The target is a DnaJ C-terminal domain-containing protein from cryptophyte algae, possibly just one domain of a longer chain. The binder was a 124-residue nanobody, numbered here sequentially rather than by an antibody scheme. All the structures and binding effects below were computed, and none was measured.

Target sequence: MGGRSHGRFGHRRRQASPPEPVEQKFYCTLEELFRGCQKKFKILSSRIVTIDVKPGWKAGTKVSFNEQGQTIKFVLCEHPHKWFVRDGDDLRWKCKLTRQQAKKGVQLTIPMLDGTEVKWSTKGEQVYHGSCIAIASHGMPIKGGPARGNLIIEFALTD

Starting nanobody: QVQLVESGGGLVQAGGSLTLSCVASGRTSDLYLMGWFRQAPGKEREFVAAISLVRSSTNYADSVKGRFTISRDDAKNTVYLQMNSLKPEETAVYYCAATNLFLSTIQADEVDYWGQGTQVTVSS

Computed backbone of the complex, before any changes:
Amino acid sequence: MGGRSHGRFGHRRRQASPPEPVEQKFYCTLEELFRGCQKKFKILSSRIVTIDVKPGWKAGTKVSFNEQGQTIKFVLCEHPHKWFVRDGDDLRWKCKLTRQQAKKGVQLTIPMLDGTEVKWSTKGEQVYHGSCIAIASHGMPIKGGPARGNLIIEFALTD
Amino acid sequence: QVQLVESGGGLVQAGGSLTLSCVASGRTSDLYLMGWFRQAPGKEREFVAAISLVRSSTNYADSVKGRFTISRDDAKNTVYLQMNSLKPEETAVYYCAATNLFLSTIQADEVDYWGQGTQVTVSS
Repeated sequence: MGGRSHGRFGHRRRQASPPEPVEQKFYCTLEELFRGCQKKFKILSSRIVTIDVKPGWKAGTKVSFNEQGQTIKFVLCEHPHKWFVRDGDDLRWKCKLTRQQAKKGVQLTIPMLDGTEVKWSTKGEQVYHGSCIAIASHGMPIKGGPARGNLIIEFALTD
Repeated sequence: QVQLVESGGGLVQAGGSLTLSCVASGRTSDLYLMGWFRQAPGKEREFVAAISLVRSSTNYADSVKGRFTISRDDAKNTVYLQMNSLKPEETAVYYCAATNLFLSTIQADEVDYWGQGTQVTVSS
């Protein structure tokens, strides 16, 4: 009695991997990241999506939308600021002085991203090339709370 | 790396008006304050007016308050000094000045860039 063998070496159809997410960059200023903002984008011919950018968001933050089975990721980038450099939750400013200005001292009136000004005298500080001071709670908002990072002033002697 | 070029100087009668312009070129992104100084013959260079390139806030020497107005046009990298009710003692070379320091007003030793100057002569 011969048994029927129905062994089939079926071709496994491997389902194609989902397409990789399409990544698109979007740019915010430090002012926009300070206060929060909305960014609107047109995707796939006509759909408009809105990104609610929250205070304290950083470069590399991703926001995803699903459209017709494809994931579209928007990746936050920061515009270079005219005089501040962001460093995590801190803002950095390079203050260029001559040795005479460092010795005499200067009264700085620093324009902050929220529209206020901070007055800071360098008198009584040890100012040398590469030295830094920190002004507490004058940096970027820290995501998730009311606190802020610091303003870091880095001194550079030009002579 | 920053050049300042003044214009608009000249001869004007007392009580008259004149507008000075200063155009900044080069690496102007480093500038935070621009202003005007003047130097009369035999005198030291003295502060006249300054304007913040961040906020447009202004400061004036007491001798010119109410008569002079400083303003800016960011699109042209230009700062203006409108001088009204001019007096003979305001005859001087007027210098554009700029700094990369965050200041409300400016002293001569805090100036990073000077223009070449423009002559203003106020006749009696």

The site ran from a target loop bearing Lys82, Trp83 and Phe84, across strands carrying Trp93 to Leu97 and Gln107 to Met112, to a helix with Gln101 and Lys104. It offered aromatic and aliphatic surfaces, exposed backbone and several positive charges. The nanobody met it with all three of its binding loops, CDR1, CDR2 and CDR3. Each mutant was made from the best design so far, the current lead, and compared with it.

The first mutant combined R55H in CDR2 with L101S in CDR3. The binder's Arg55 had rested against target Pro111 and Gly115 and hydrogen-bonded to the backbone of Met112, Gly115 and Thr116, while its Leu101 lay against target Leu97. The pair ranked lower, and no reliable pose emerged. Histidine lacks arginine's reach and serine lacks leucine's greasy surface, so either could have been responsible.

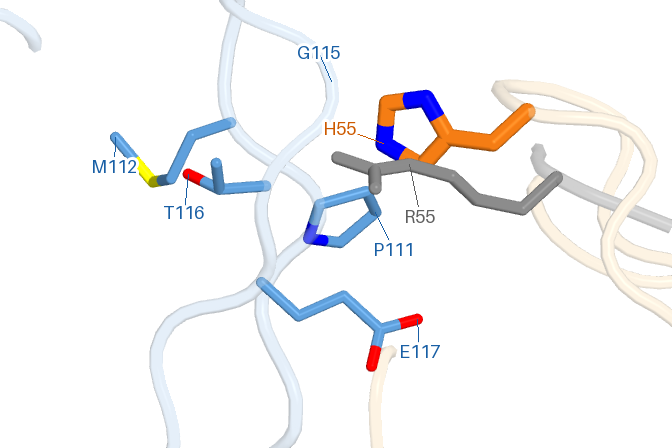
R55H near target Pro111, Met112, Gly115 and Thr116, with the old side chain in gray, the new one in orange and target residues in blue. Here and below, any dashes link polar atoms that lie close in one sampled model; some don't hold up in repeat predictions, and the text doesn't count them.

Next came S29F, S57T and N100H. The binder's Ser29 had only grazed target Lys82, Ser57 had no lasting contact, and Asn100 brushed target Trp93 and Lys96. This was a predicted gain, and the mutant became the lead. The new side chains made little contact themselves, but elsewhere the backbone of binder Asp30 bonded to target Trp83, Tyr32 reached target Pro111 and Phe102 reached target Phe84, while Arg55 lost its packing. The loops may have settled differently, though no single replacement could be credited.

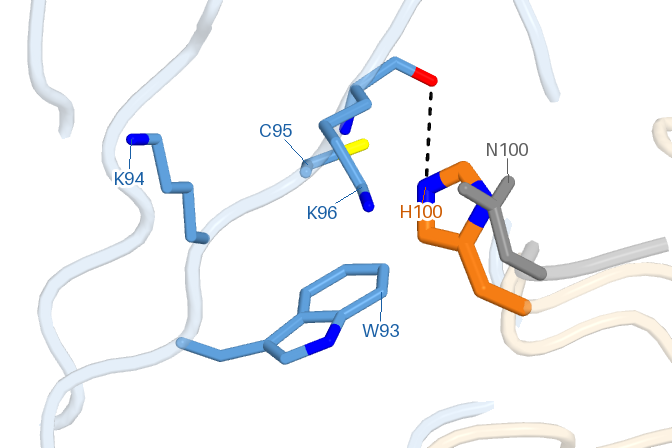
N100H beside the target strand from Trp93 to Lys96.

Y32T, V54N and F102Y were then tried together. The binder's Tyr32 had covered target Trp83 and Pro111, and Val54 also touched Trp83. Its Phe102 sat among target Trp83, Phe84, Trp93, Ile110 and Pro111, pairing backbones with Thr109. The combination was predicted to be severely damaging and could not be placed with confidence. Every replacement added a polar group at a hydrophobic patch, a plausible but shared cause.

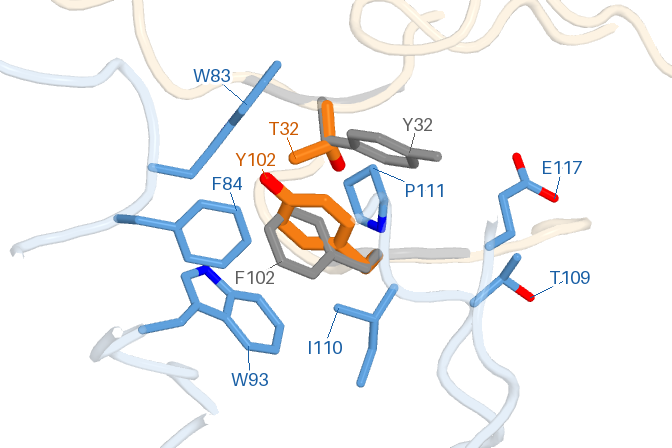
F102Y and Y32T, superimposed on the lead, with target Trp83, Phe84, Trp93, Ile110 and Pro111.

In CDR3, Q107R was paired with E110D. The binder's Gln107 had hydrogen-bonded to target Lys104, and Glu110 lay at the fringe of target Gln101. The mutant was expected to be a weaker binder. Arg107 merely skimmed target Gly105 and Val106, and although Asp110 bonded to target Gln101, binder Phe102 lost touch with target Phe84. This comparison alone could not assign the cost to either replacement.

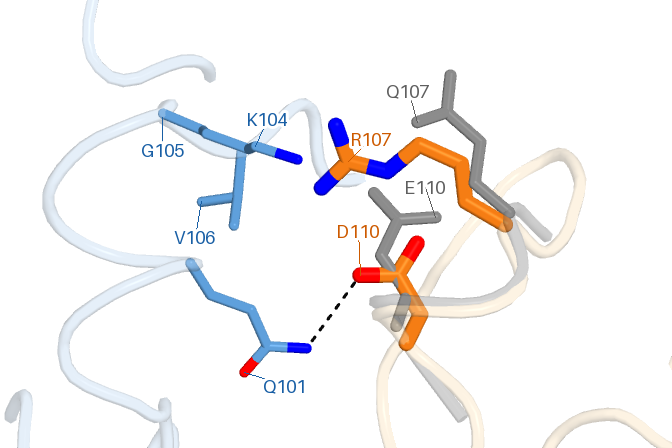
Q107R and E110D near target Gln101, Lys104, Gly105 and Val106.

Another mutant carried D30L, R55H and L103I. In the lead, binder Asp30 bonded through its backbone to target Trp83, Arg55 bonded to the backbone of target Gly115, and Leu103 lightly touched target Gln107 and Thr109. It ranked far lower, with no dependable pose. Histidine at 55 had now appeared in two losing mutants, which cast suspicion on it without isolating it.

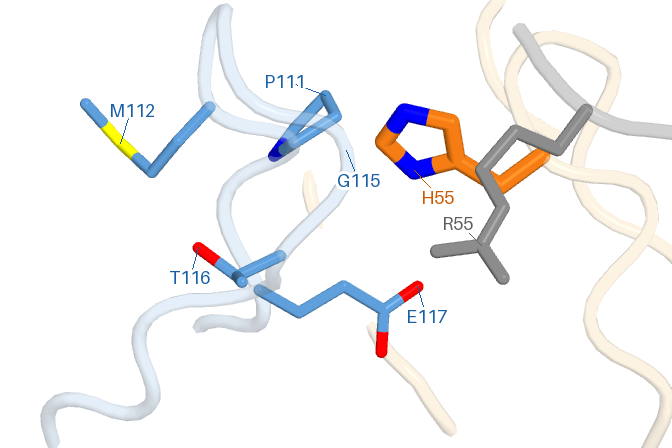
R55H facing target Pro111, Met112 and Gly115 to Glu117.

F29D and S52T altered the periphery, where binder Phe29 just reached target Lys82 and Ser52 made no consistent contact. The pair was predicted to be advantageous and was carried forward. The contacts stayed much the same and did not explain the result. An aspartate near a lysine might benefit from attraction at a distance, but Thr52 could also have contributed.

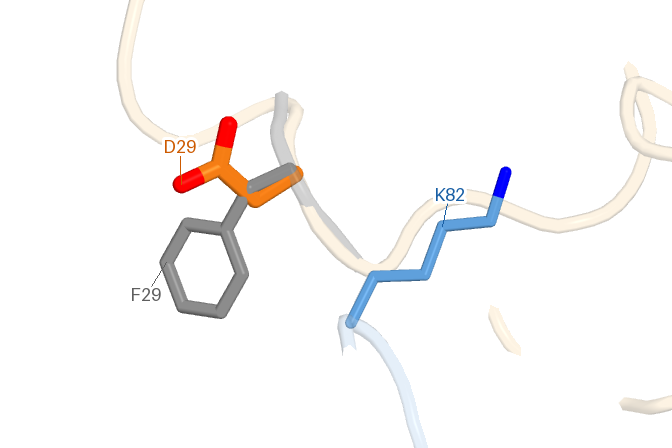
F29D next to target Lys82.

D29T and L101M followed, replacing the binder's aspartate near target Lys82 and its leucine against target Leu97. The result was a predicted loss. Thr29 remained marginal, while Met101 spread over target Leu97, Val106 and Leu108. The wider contact may have been offset by methionine's flexibility or by the missing negative charge at 29.

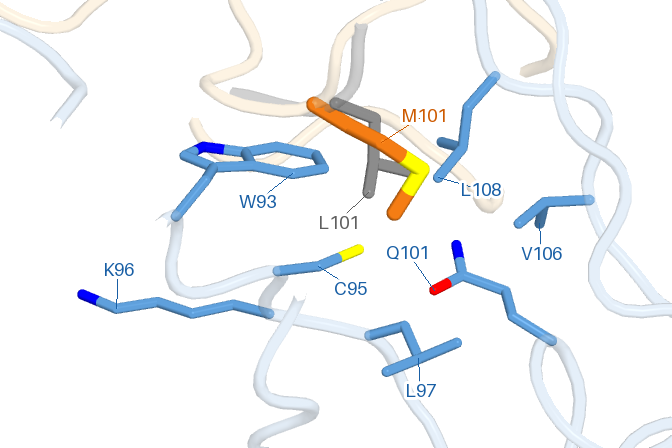
L101M among target residues including Leu97, Val106 and Leu108.

S104L was made alone, at a binder serine that had only faint contact with target Thr109. It ranked far lower. The leucine did press against Thr109, so added contact was no guarantee of improvement. It probably crowded the place where CDR3 paired with the target strand, or disturbed the loop's shape.

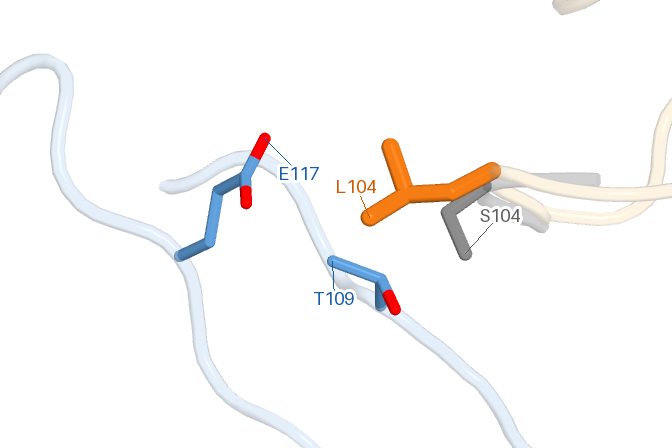
S104L with target Thr109 and Glu117.

The next mutant joined H100W to D109T. By now binder His100 lay along target Lys96 and bonded to its backbone, while Asp109 made a backbone hydrogen bond to target Gln101 and a salt bridge with Lys104. Binding was expected to be weaker. Trp100 touched target Lys96 and Thr158 but lacked the hydrogen bond, and binder Thr109 kept the Gln101 link but offered Lys104 only a neutral hydrogen bond. Either sacrifice could have outweighed the extra packing.

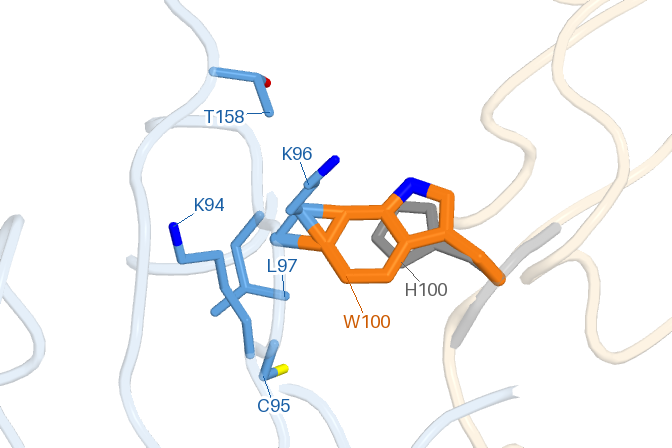
H100W near target Lys96, Leu97 and Thr158.

Q107R was then tested by itself, again replacing the binder glutamine that bonded to target Lys104. It ranked higher and became the current lead. Arg107 hydrogen-bonded to the backbone of target Gly105, which apparently outweighed having its positive charge near Lys104. That pointed to E110D as the likelier problem in the earlier pairing.

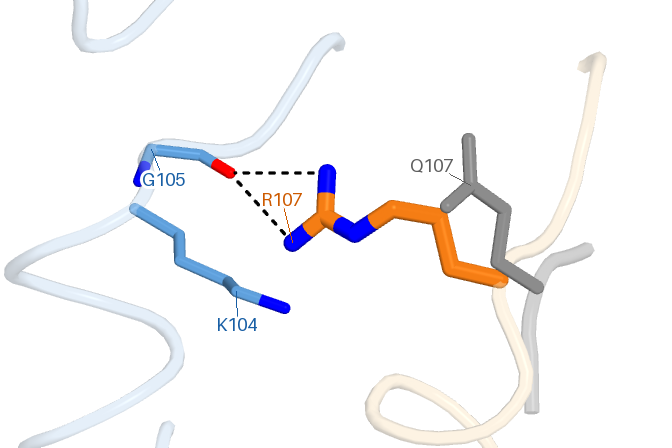
Q107R beside target Lys104 and Gly105.

S56G, I106L and E110D came next. Neither Ser56 nor Ile106 of the binder had held a steady contact, and Glu110 skirted target Gln101, Gly105 and Val106. The set was predicted to be damaging. Gly56 and Leu106 found no partners, Asp110 stayed peripheral, and binder Arg107 no longer sat close to target Lys104. These small shifts gave no clear explanation.

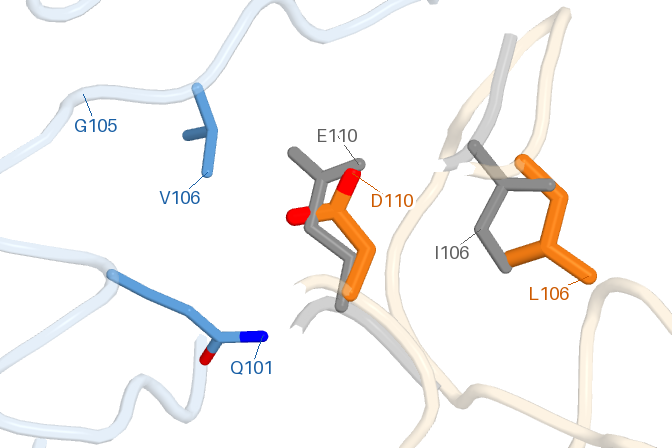
E110D and I106L with target Gln101, Gly105 and Val106.

E110D alone shortened that same lightly engaged binder glutamate, and it gave a predicted loss. Asp110 gained a hydrogen bond to target Gln101, but binder Phe102 again parted from target Phe84, and Arg107 shifted away from target Lys104. The shorter acid may have pulled CDR3 out of its preferred position.

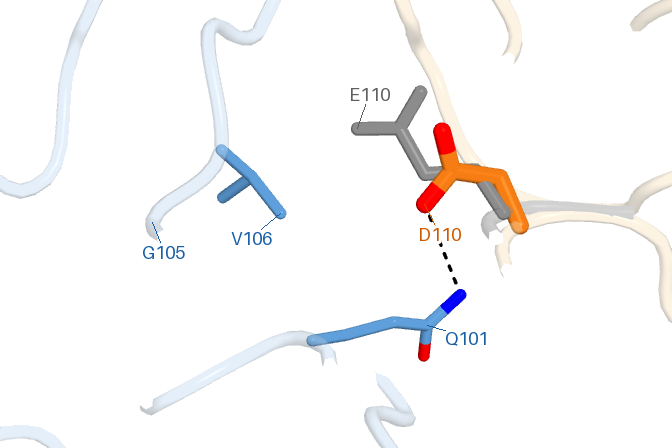
E110D near target Gln101, Gly105 and Val106.

R55Q, L103E and R107I were introduced together. The binder's Arg55 and Arg107 had bonded to the target backbone at Gly115 and Gly105 respectively, and Leu103 had skimmed the target strand from Gln107 to Thr109. This mutant was expected to be a much weaker binder. It adopted a different pose, with Gln55 and Glu103 disengaged and Ile107 against target Lys143. Losing both backbone links while putting a charge beside the strand may have unseated it.

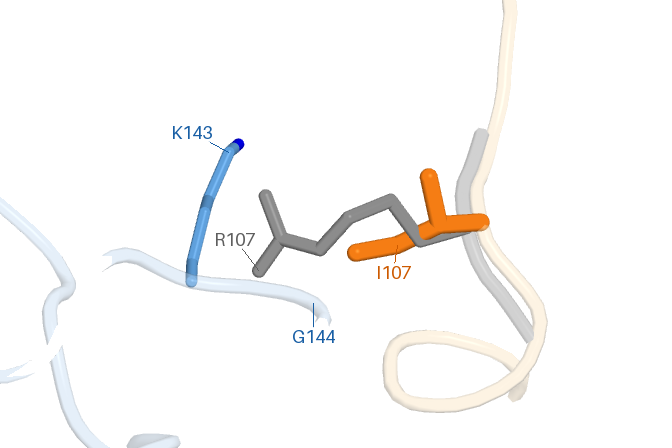
R107I with target Lys143 and Gly144, the two designs superimposed.

Y32L, L101E and F102W addressed the binder's hydrophobic contacts: Tyr32 on target Trp83 and Pro111, Leu101 on target Leu97, and Phe102 in its largely aromatic pocket. A large predicted loss followed, and the pose was uncertain. Glutamate is a poor partner for leucine, and tryptophan may have overfilled the pocket, but the effects could not be separated.

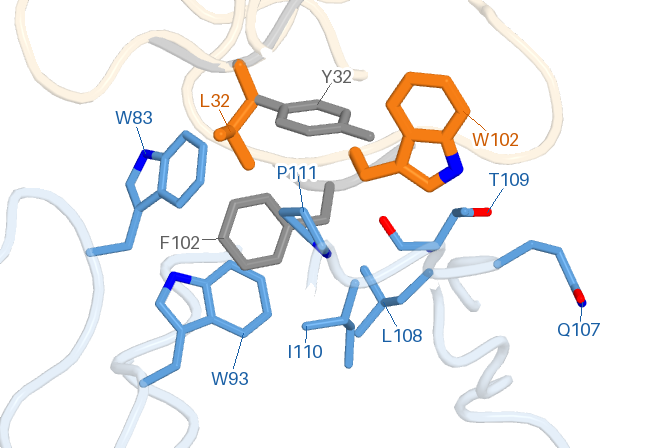
F102W and Y32L, superimposed on the lead, with target Trp83, Trp93 and Gln107 to Pro111.

Another mutant combined Y32A, M34S and R107Q. It removed the binder's tyrosine from target Trp83 and Pro111, a methionine with no stable target contact, and the arginine bonded to target Gly105. It ranked higher and took over as lead. Ala32 hardly met Trp83, and the restored Gln107 bonded to target Lys104. Elsewhere, binder Asp30 formed a salt bridge with target Lys96, the Leu31 backbone bonded to Trp83, and Val54 reached Pro111. Smaller side chains perhaps let CDR1 settle closer, although none of the replacements was tested alone.

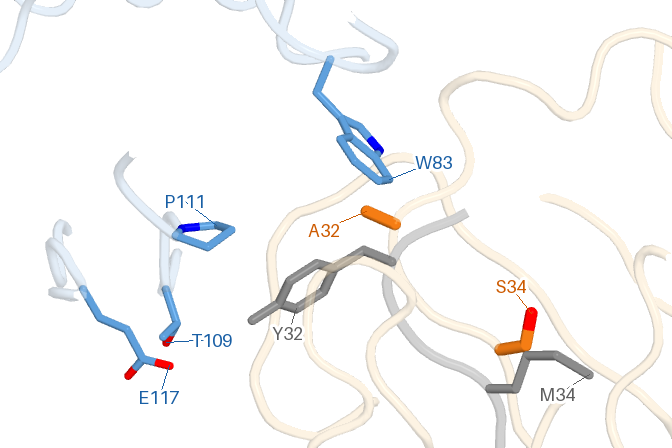
Y32A and M34S with target Trp83, Thr109, Pro111 and Glu117.

A32E replaced the binder alanine that lay just within reach of target Trp83. It was predicted to be strongly damaging. Glu32 only brushed target Lys82, and binder Asp30 and Leu31 lost their backbone bonds to Trp83, along with Asp30's salt bridge to target Lys96. New hydrogen bonds from binder His100 and Ser104 did not compensate. Since tyrosine had fitted here, charge beside the aromatic patch seemed a likelier cause than size alone.

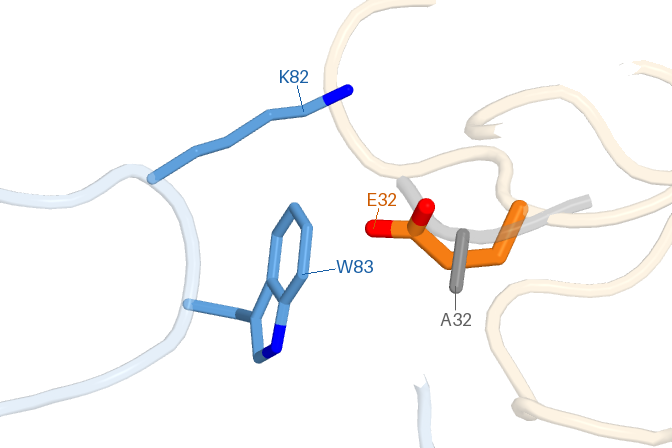
A32E beside target Lys82 and Trp83.

The best design overall was therefore the lead made by Y32A, M34S and R107Q. It ranked far higher than the starting nanobody and had a confidently predicted interface. Its net replacements were S29D, Y32A, M34S, S52T, S57T and N100H.

Final nanobody: QVQLVESGGGLVQAGGSLTLSCVASGRTDDLALSGWFRQAPGKEREFVAAITLVRSTTNYADSVKGRFTISRDDAKNTVYLQMNSLKPEETAVYYCAATHLFLSTIQADEVDYWGQGTQVTVSS

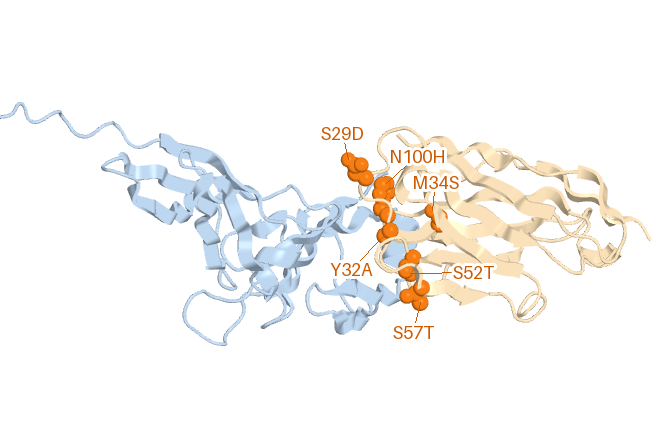
The whole final complex, with the target in pale blue, the binder in pale orange and side chains that differ from the start as orange spheres.

For this target, the predictions favored a hydrophobic center, with binder Phe102 amid target Trp83, Phe84, Trp93, Ile110 and Pro111 and paired to the Thr109 backbone. Binder Val54 supported it on target Trp83 and Pro111, as did Leu101 on target Leu97, while the long Arg55 reached the target backbone at Met112. These positions were only changed in combinations, so their individual importance was inferred.

Around that center, the favored design set acids against lysines: binder Asp30 with target Lys96, framework Asp74 with target Lys82, and Asp109 with target Lys104. Its His100 lay along target Lys96, and a small residue at 32 accompanied backbone bonds from CDR1 to target Trp83. Binder position 107 suited a long hydrogen-bond donor, either glutamine or arginine. The clearest things the predictions advised against were a bulky leucine at binder position 104, a negative charge at 32, and shortening Glu110 to aspartate.